# A minibinder interface on an archaeal dUTPase

The binder covered a surface of archaeal deoxyuridine 5'-triphosphate nucleotidohydrolase (dUTPase) formed by a short N-terminal helix, the segments flanking it and neighbouring strands. All structures and effects on binding described here were computed, not measured.

Target sequence: MHMFLPGSEVATALDRVTKEQIQPAGVDLTVDAVWELDQAGELDFSNEHRRVPEGRELAFKTPLHLSPGAYVVRYGQKVSVPADCMGLVLPRSSLMRMGATLTSAIWDPGYSGQGRGLLIVMNPHGIILHPNARIGQLTLIRGRATGAYSGTYQHEK

Starting binder, 91 residues: VSLLDKVEEFMFEDEADGKKVFAHVAARYDSAEEAAEHLRHVHKLIFEDEGLTDQVDEAVDRFLENWGGKDGSAEEFAEDLLDAFAAVPVN

The two are predicted to dock like this:
Amino acid sequence: MHMFLPGSEVATALDRVTKEQIQPAGVDLTVDAVWELDQAGELDFSNEHRRVPEGRELAFKTPLHLSPGAYVVRYGQKVSVPADCMGLVLPRSSLMRMGATLTSAIWDPGYSGQGRGLLIVMNPHGIILHPNARIGQLTLIRGRATGAYSGTYQHEK
Amino acid sequence: VSLLDKVEEFMFEDEADGKKVFAHVAARYDSAEEAAEHLRHVHKLIFEDEGLTDQVDEAVDRFLENWGGKDGSAEEFAEDLLDAFAAVPVN
């Protein structure tokens, strides 16, 4: 039994994919929206006081010059995580080499949606980000889970 | 050697794994036809460098003809599509 899926199999979990996105152990995800964060968030144990800021969506029909900071990005693909897999997104090495990173939460078994990530720009000169740039790689890991995703973001766009 | 042998070489751990993958895809679409077209697209991308895209088209076309718009389960979809892949020889 193999633990991580080949990129060819991961590709079946996306609603759309091109040949360039298929990698040996995963599939590249593109970026189709970017938000700046402009309000504080709040997080507690019970989520009773959880407040996730909406952010300000940037116009993204042409390339963005992103100054140092944190940005929420939306991936261009809807991903449907199989019930016996979890997902991880790691930044493409090109992103790290230009002084930025991309992080995400675990993508739970059964999650289906147009997921989001956190882009962190550390390069003091910024980066230039084009619409639909390939920014991260999704890997799916097969295993056993205690149930399936039923959280707030199911079917998000 | 069949197209199914190639799919198992490049994608699936075994045929049982392939059935799970195809059934999962089927559950995601409103119709078997839409799910099959998605899988045609993915397999053609995977097999382009192997020169097998015509064989993928033949397998999916056979599946669609035999499926005929029936209202089958995701499991039936997966079994029938795997059977169609097994029926297409590769040189």
């Amino acid at each position: 039994m193999h633990m991580f899926l080949p990129g060819s199999e991961v590709a079946t979990a996306l609603d759309r994919v091109t040949k360039e996105q298929i990698q040996p152990a995963g599939v590249d995800l593109t970026v189709d929206a970017v938000w700046e964060l402009d309000q504080a968030g709040e997080l507690d144990f019970s989520n009773e006081h959880r407040r996730v800021p909406e952010g300000r969506e940037l116009a993204f029909k042409t390339p963005l010059h992103l100054s140092p900071g944190a940005y929420v990005v939306r991936y261009g693909q809807k991903v449907s995580v199989p019930a016996d897999c979890m997902g991880l997104v790691l930044p493409r090495s090109s992103l790290m080499r230009m002084g930025a990173t991309l992080t995400s939460a675990i993508w739970d078994p059964g999650y289906s949606g147009q997921g989001r990530g956190l882009l962190i720009v550390m390069n003091p000169h910024g980066i230039i980000l084009h619409p639909n740039a390939r920014i991260g790689q999704l890997t799916l890991i097969r295993g056993r889970a205690t149930g399936a995703y039923s959280g707030t973001y199911q079917h998000e766009k | 050697v069949s197209l199914l042998d190639k799919v198992e070489e490049f994608m699936f751990e075994d045929e049982a794994d392939g059935k799970k993958v195809f059934a999962h895809v089927a559950a995601r679409y409103d119709s078997a036809e839409e799910a099959a077209e998605h899988l045609r697209h993915v397999h053609k991308l995977i097999f382009e460098d192997e020169g097998l895209t015509d064989q993928v088209d033949e397998a999916v076309d056979r599946f669609l003809e035999n499926w005929g718009g029936k209202d089958g389960s995701a499991e039936e979809f997966a079994e029938d599509l795997l059977d169609a892949f097994a029926a297409v020889p590769v040189n």

Binder helices 2 and 3 made most of the contacts, lying against target helix S8–A13. Helix 2 also reached target S80, P82 and R142, while helix 3 extended to target V17–I22. Below, residues belong to the binder unless assigned to the target.

## Hydrogen bonds to the target backbone

The first mutant, H24N with W67Y, shifted predicted binding downward. H24 in helix 2 had hydrogen-bonded to the backbone of target S80 and rested against target S80 and P82, whereas W67 in helix 4 had no steady contact. The mutant could not be placed reliably. Asparagine may have been too small to replace the ring, although the two replacements were not separated.

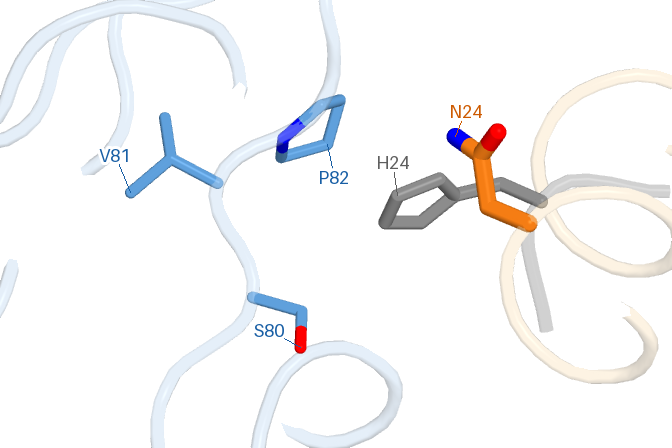
H24N beside target S80, V81 and P82, with the old side chain gray, the new one orange and target residues blue. Throughout, dashed lines are the polar contacts of just the one model drawn; the text follows the consensus of the predictions, so the two can differ.

One would expect the H38L mutant to bind more weakly than the starting design. H38 in helix 3 had hydrogen-bonded to the backbone of target T12 and L14, which a leucine side chain cannot do. No clear binding mode emerged, suggesting that those bonds mattered in this sequence context.

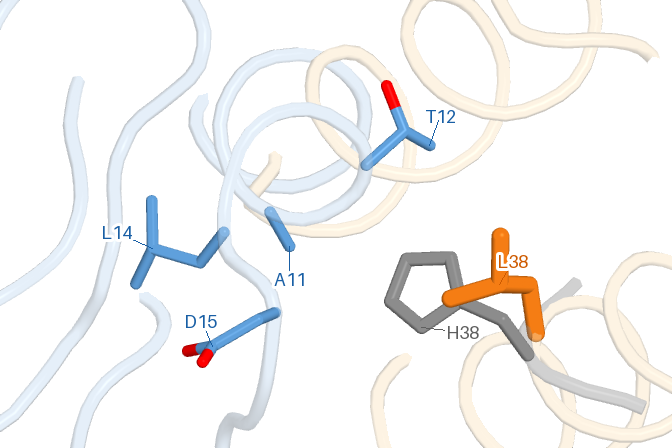
H38L, overlaid on the earlier pose, near target T12, L14 and D15.

When E13D, R28Y, Y29F and H41F were introduced together, predicted binding declined. Three of the original side chains had hydrogen-bonded to target backbone: loop residue E13 to target M1 and H2, R28 in helix 2 to target T12 and L14, and H41 in helix 3 to target V17. Y29 had only grazed target D15. Disturbing several bonds at once may explain the mutant's uncertain placement.

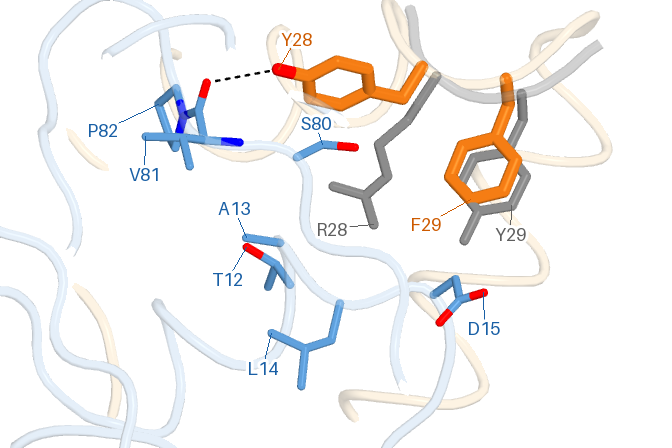
R28Y and Y29F near target T12–D15 and S80–P82.

The modelled interaction suffered with K20E, H24N, R28Y and Y29E. K20 and Y29 had brushed target D84 and D15, respectively, so glutamates there risked repulsion. H24 and R28 had supplied backbone hydrogen bonds and both leaned on target S80. With no dependable pose, these effects could not be ranked.

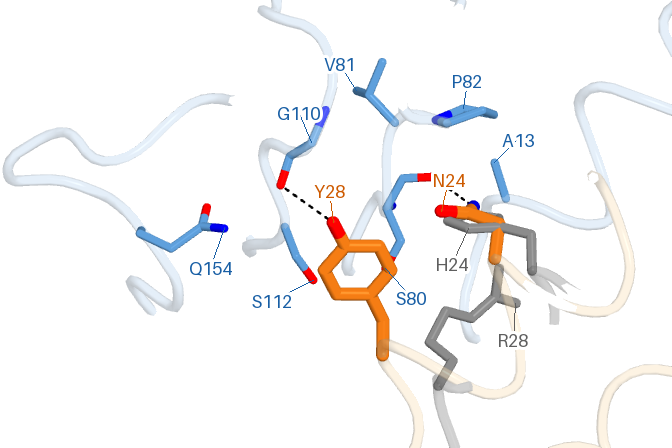
R28Y and H24N near target A13, S80, V81 and P82.

E13A with R28A was detrimental to predicted binding. Alanine removed the hydrogen-bonding groups of both residues, along with the length that had let R28 lie against target A13 and S80. The mutant found no convincing position, and the starting sequence remained the best design so far.

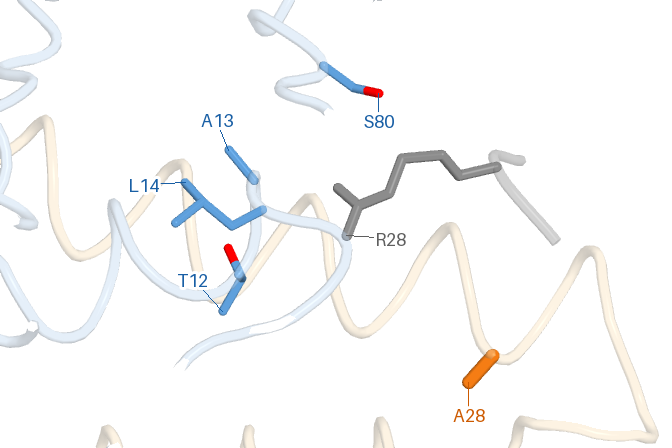
R28A, overlaid on the earlier pose, near target T12, A13, L14 and S80.

## Side chains facing the target helices

With D17E and I46V, predicted binding moved upward, and both were carried forward. In helix 2, E17 kept the salt bridge to target R142 and the nearby like charge of target E9, but now also packed against both. V46 in helix 3 touched target S8, as isoleucine had. Elsewhere, F12 gained contact with target E9, and H38 with target D15. Glutamate's extra methylene plausibly improved the fit, although neither replacement was tested alone.

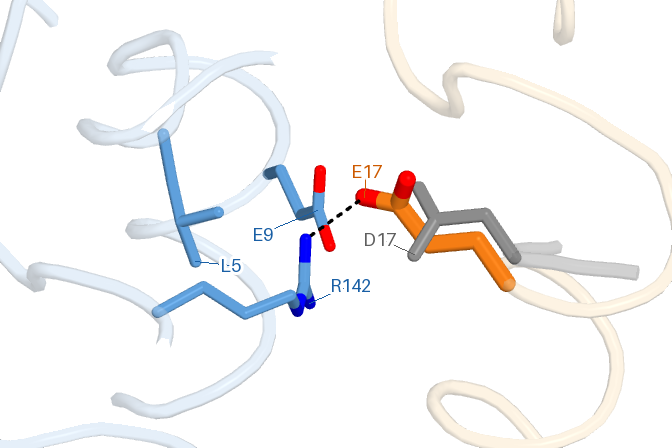
D17E beside target L5, E9 and R142.

The L45Q mutant would be expected to bind far more weakly than the best design so far. L45 in helix 3 had nestled among target V17, T18, K19 and I22. Glutamine left the complex poorly defined, probably because a polar amide is costly to bury against this largely nonpolar patch.

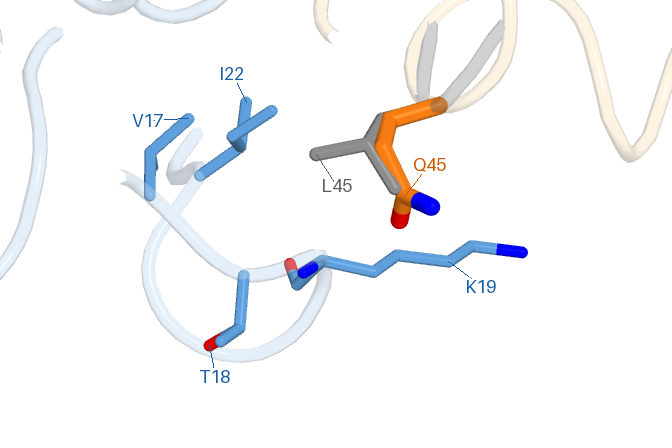
L45Q, overlaid on the earlier pose, among target V17, T18, K19 and I22.

When V21A and H38L were introduced, predicted binding improved, and both were kept. V21 in helix 2 had pressed against target E9 and T12, which alanine only skimmed. L38 gave up the backbone hydrogen bonds and lightly touched target T12, L14 and D15. Meanwhile, V25 gained packing against target T12, and K20 approached the like charge of target R142. Since H38L alone had set the starting design back, context evidently mattered: the smaller residue 21, or the earlier replacements, may have let the helices settle differently.

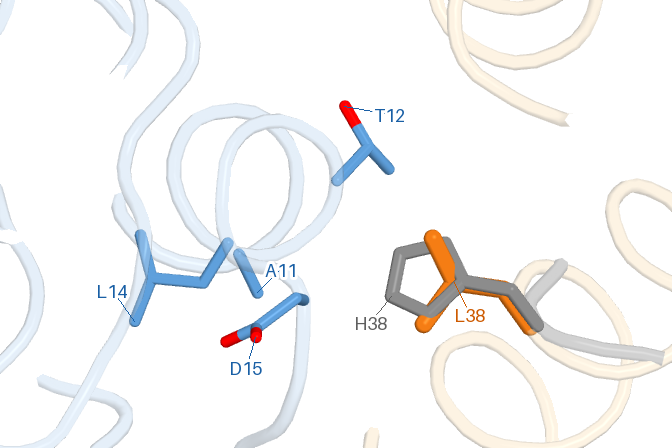
H38L beside target A11, T12, L14 and D15.

## Behind the contact face

The modelled interaction was essentially unaffected by F47L. Neither side chain at this helix 3 position contacted the target steadily. M11 gained a backbone hydrogen bond to target S8 without evident benefit, and F47 was retained.

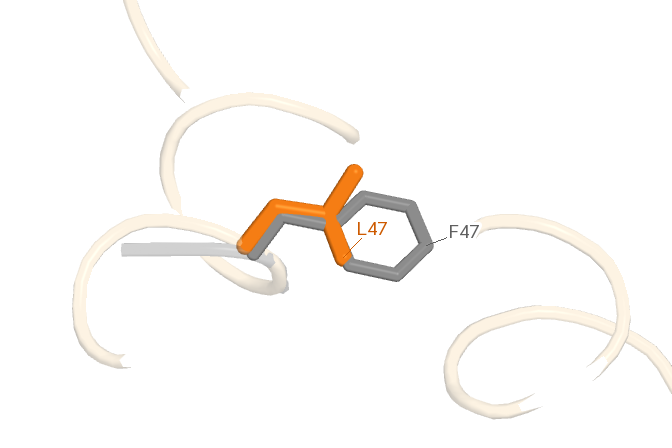
F47L, with no target residue close enough to be drawn.

Together, V7A, N66Q, W67Y and D83E were beneficial for predicted binding, and all entered the best design so far. These positions in helices 1, 4 and 5 had no lasting target contact before or after. A21 gained packing against target E9, and V42 against target T12, so a subtle adjustment of the bundle was possible, but no single replacement could be credited.

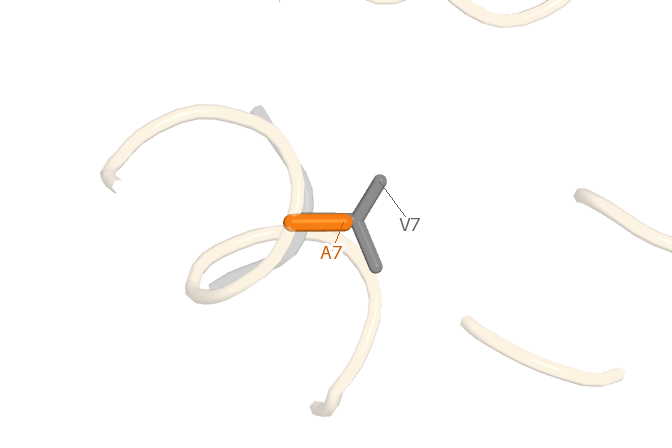
V7A, with no target residue within drawing range.

H43S shifted predicted binding upward and was carried forward. Neither histidine nor serine at this helix 3 position held a target contact. Elsewhere, E13 gained a hydrogen bond to target H2 and E48 packed against target K19, while M11 lost its packing against target S8. These indirect changes did not clearly explain the gain.

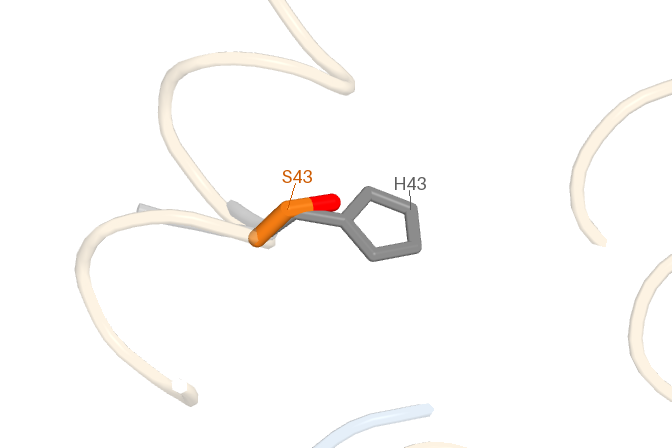
H43S, with no target residue near enough to show.

## Around the target strands

One would expect the mutant carrying M11G, H24R, A36I and H41R to bind far more weakly than the best design so far. H24 and H41 had bonded to the backbone of target S80 and V17, respectively, at distances that arginine might overshoot. M11 had made a backbone hydrogen bond to target S8, and glycine could have loosened helix 1. A36 had no steady contact. No reliable pose was available to distinguish these possibilities.

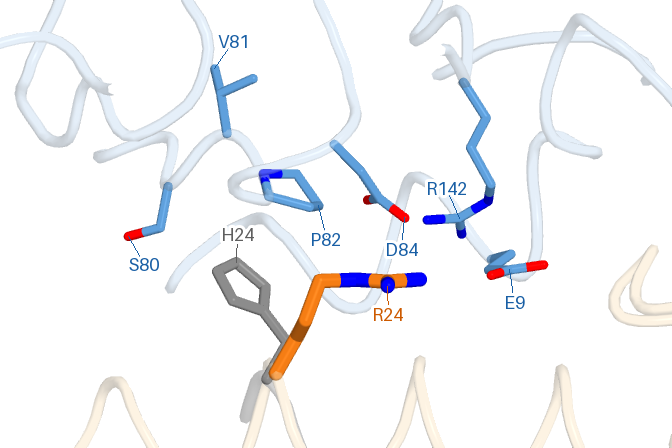
H24R, overlaid on the earlier pose, near target E9, S80, P82, D84 and R142.

When E13D, H24R, S31N and V46I were introduced, predicted binding declined sharply. D13 left target H2 for a salt bridge with target R142. R24 still touched target P82 but traded its hold on target S80 for salt bridges with target E9 and D84. N31 made no steady contact, and I46 still met target S8. E17 lost its packing against target R142, as did V42 against target A11. The new charge pairs apparently did not compensate for the lost hydrogen bonds and packing.

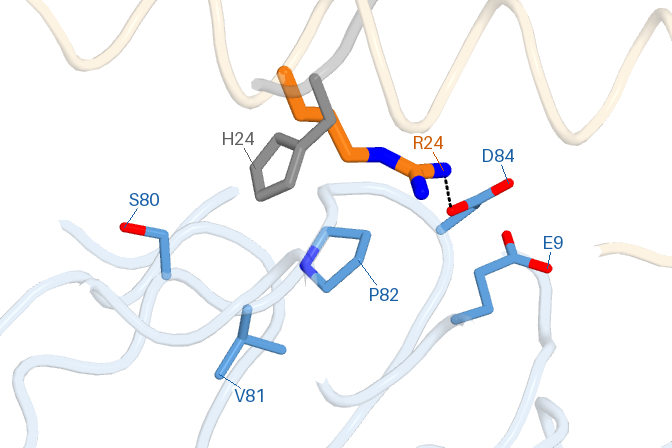
H24R beside target E9, S80, P82 and D84.

The modelled interaction suffered greatly with E13A and E17L. A13 lost the hydrogen bond and packing with target H2 and merely brushed target E9. L17 still lay against target R142 but could form no salt bridge, and A21 lost its packing against target E9. Either missing carboxylate could have contributed.

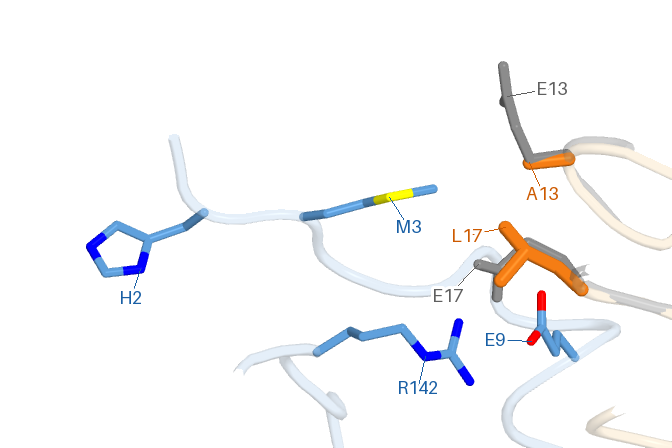
E17L and E13A near target H2, M3, E9 and R142.

The combination of A21L, R28E, L45H and D49A was highly detrimental to predicted binding. It added bulk beside target E9, replaced the arginine that bonded to the backbone of target T12 and L14, put a polar ring against target V17 and I22, and removed a salt bridge to target K19. Any of these might account for the lack of a well-defined complex.

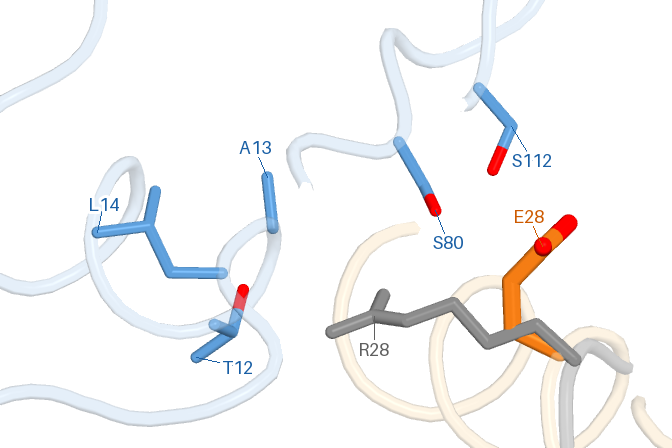
R28E, overlaid on the earlier pose, near target T12, A13, L14 and S80.

E17L alone sent predicted binding steeply downward. Leucine preserved the packing against target R142 and removed the like charge near target E9, but forfeited the salt bridge. This replacement was therefore sufficient for a large loss without E13A, suggesting that pairing with target R142 outweighed any repulsion from target E9.

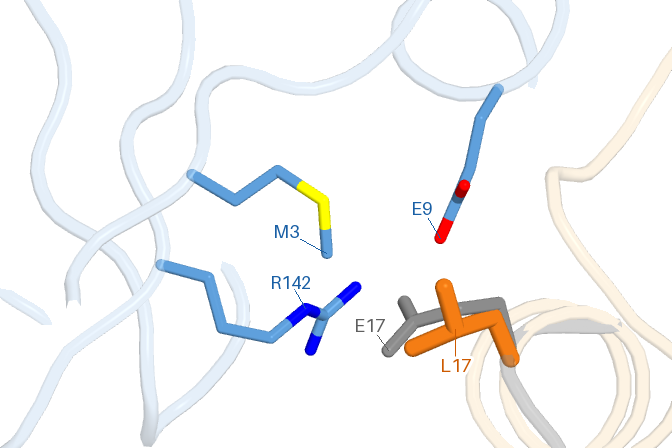
E17L beside target M3, E9 and R142.

The mutant with E13M, H24F, R28Y and E48Y would be expected to bind far more weakly than the best design so far. E13 had hydrogen-bonded to target H2, H24 and R28 had bonded to target backbone, and E48 had paired with target K19. The mutant could not be positioned with confidence, so hydrophobic and aromatic bulk seemed a poor substitute for this set of polar contacts.

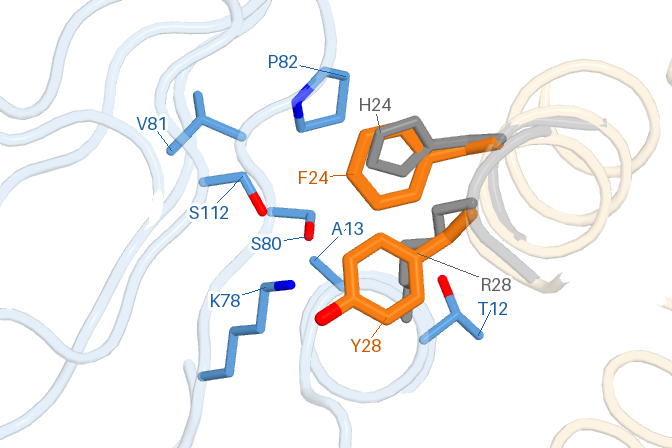
R28Y and H24F, overlaid on the earlier pose, near target T12, A13, S80 and P82.

## The whole interface

The best design overall was the one obtained on adding H43S. It carried V7A, D17E, V21A, H38L, H43S, I46V, N66Q, W67Y and D83E, had a confidently modelled interface, and was predicted to bind far better than the start.

Final binder: VSLLDKAEEFMFEDEAEGKKAFAHVAARYDSAEEAAELLRHVSKLVFEDEGLTDQVDEAVDRFLEQYGGKDGSAEEFAEDLLEAFAAVPVN

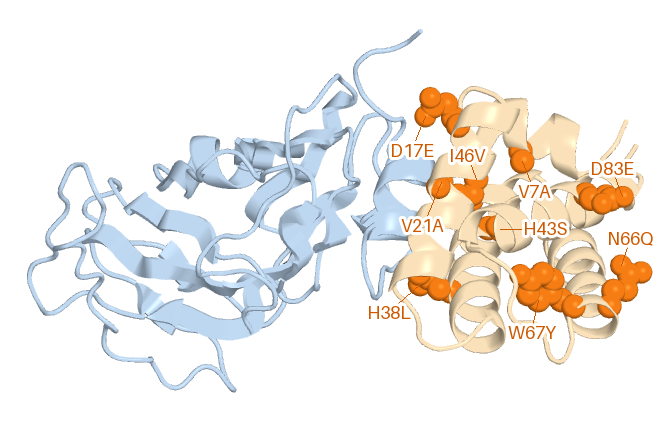
The final complex, with the target pale blue, the binder pale orange and side chains that differ from the start as orange spheres.

The predictions most clearly favored an acidic residue at position 17, facing target R142, and a nonpolar leucine at 45, against target V17 and I22. Single replacements supported both. They also favored keeping H24, R28 and H41 as hydrogen-bond partners for target backbone, E13 beside target H2, and acidic E48 and D49 beside target K19, although that evidence came only from combined replacements.

Against target helix S8–A13, the favored surface was aliphatic and mostly compact: A21, V25, L39, V42 and V46. Leucine at 38 was accepted only alongside other changes, and positions without direct contact, such as 43, also mattered. The predictions disfavored a hydrophobic residue at 17, a polar one at 45, and exchanging several hydrogen-bonding side chains at once, even where new salt bridges formed.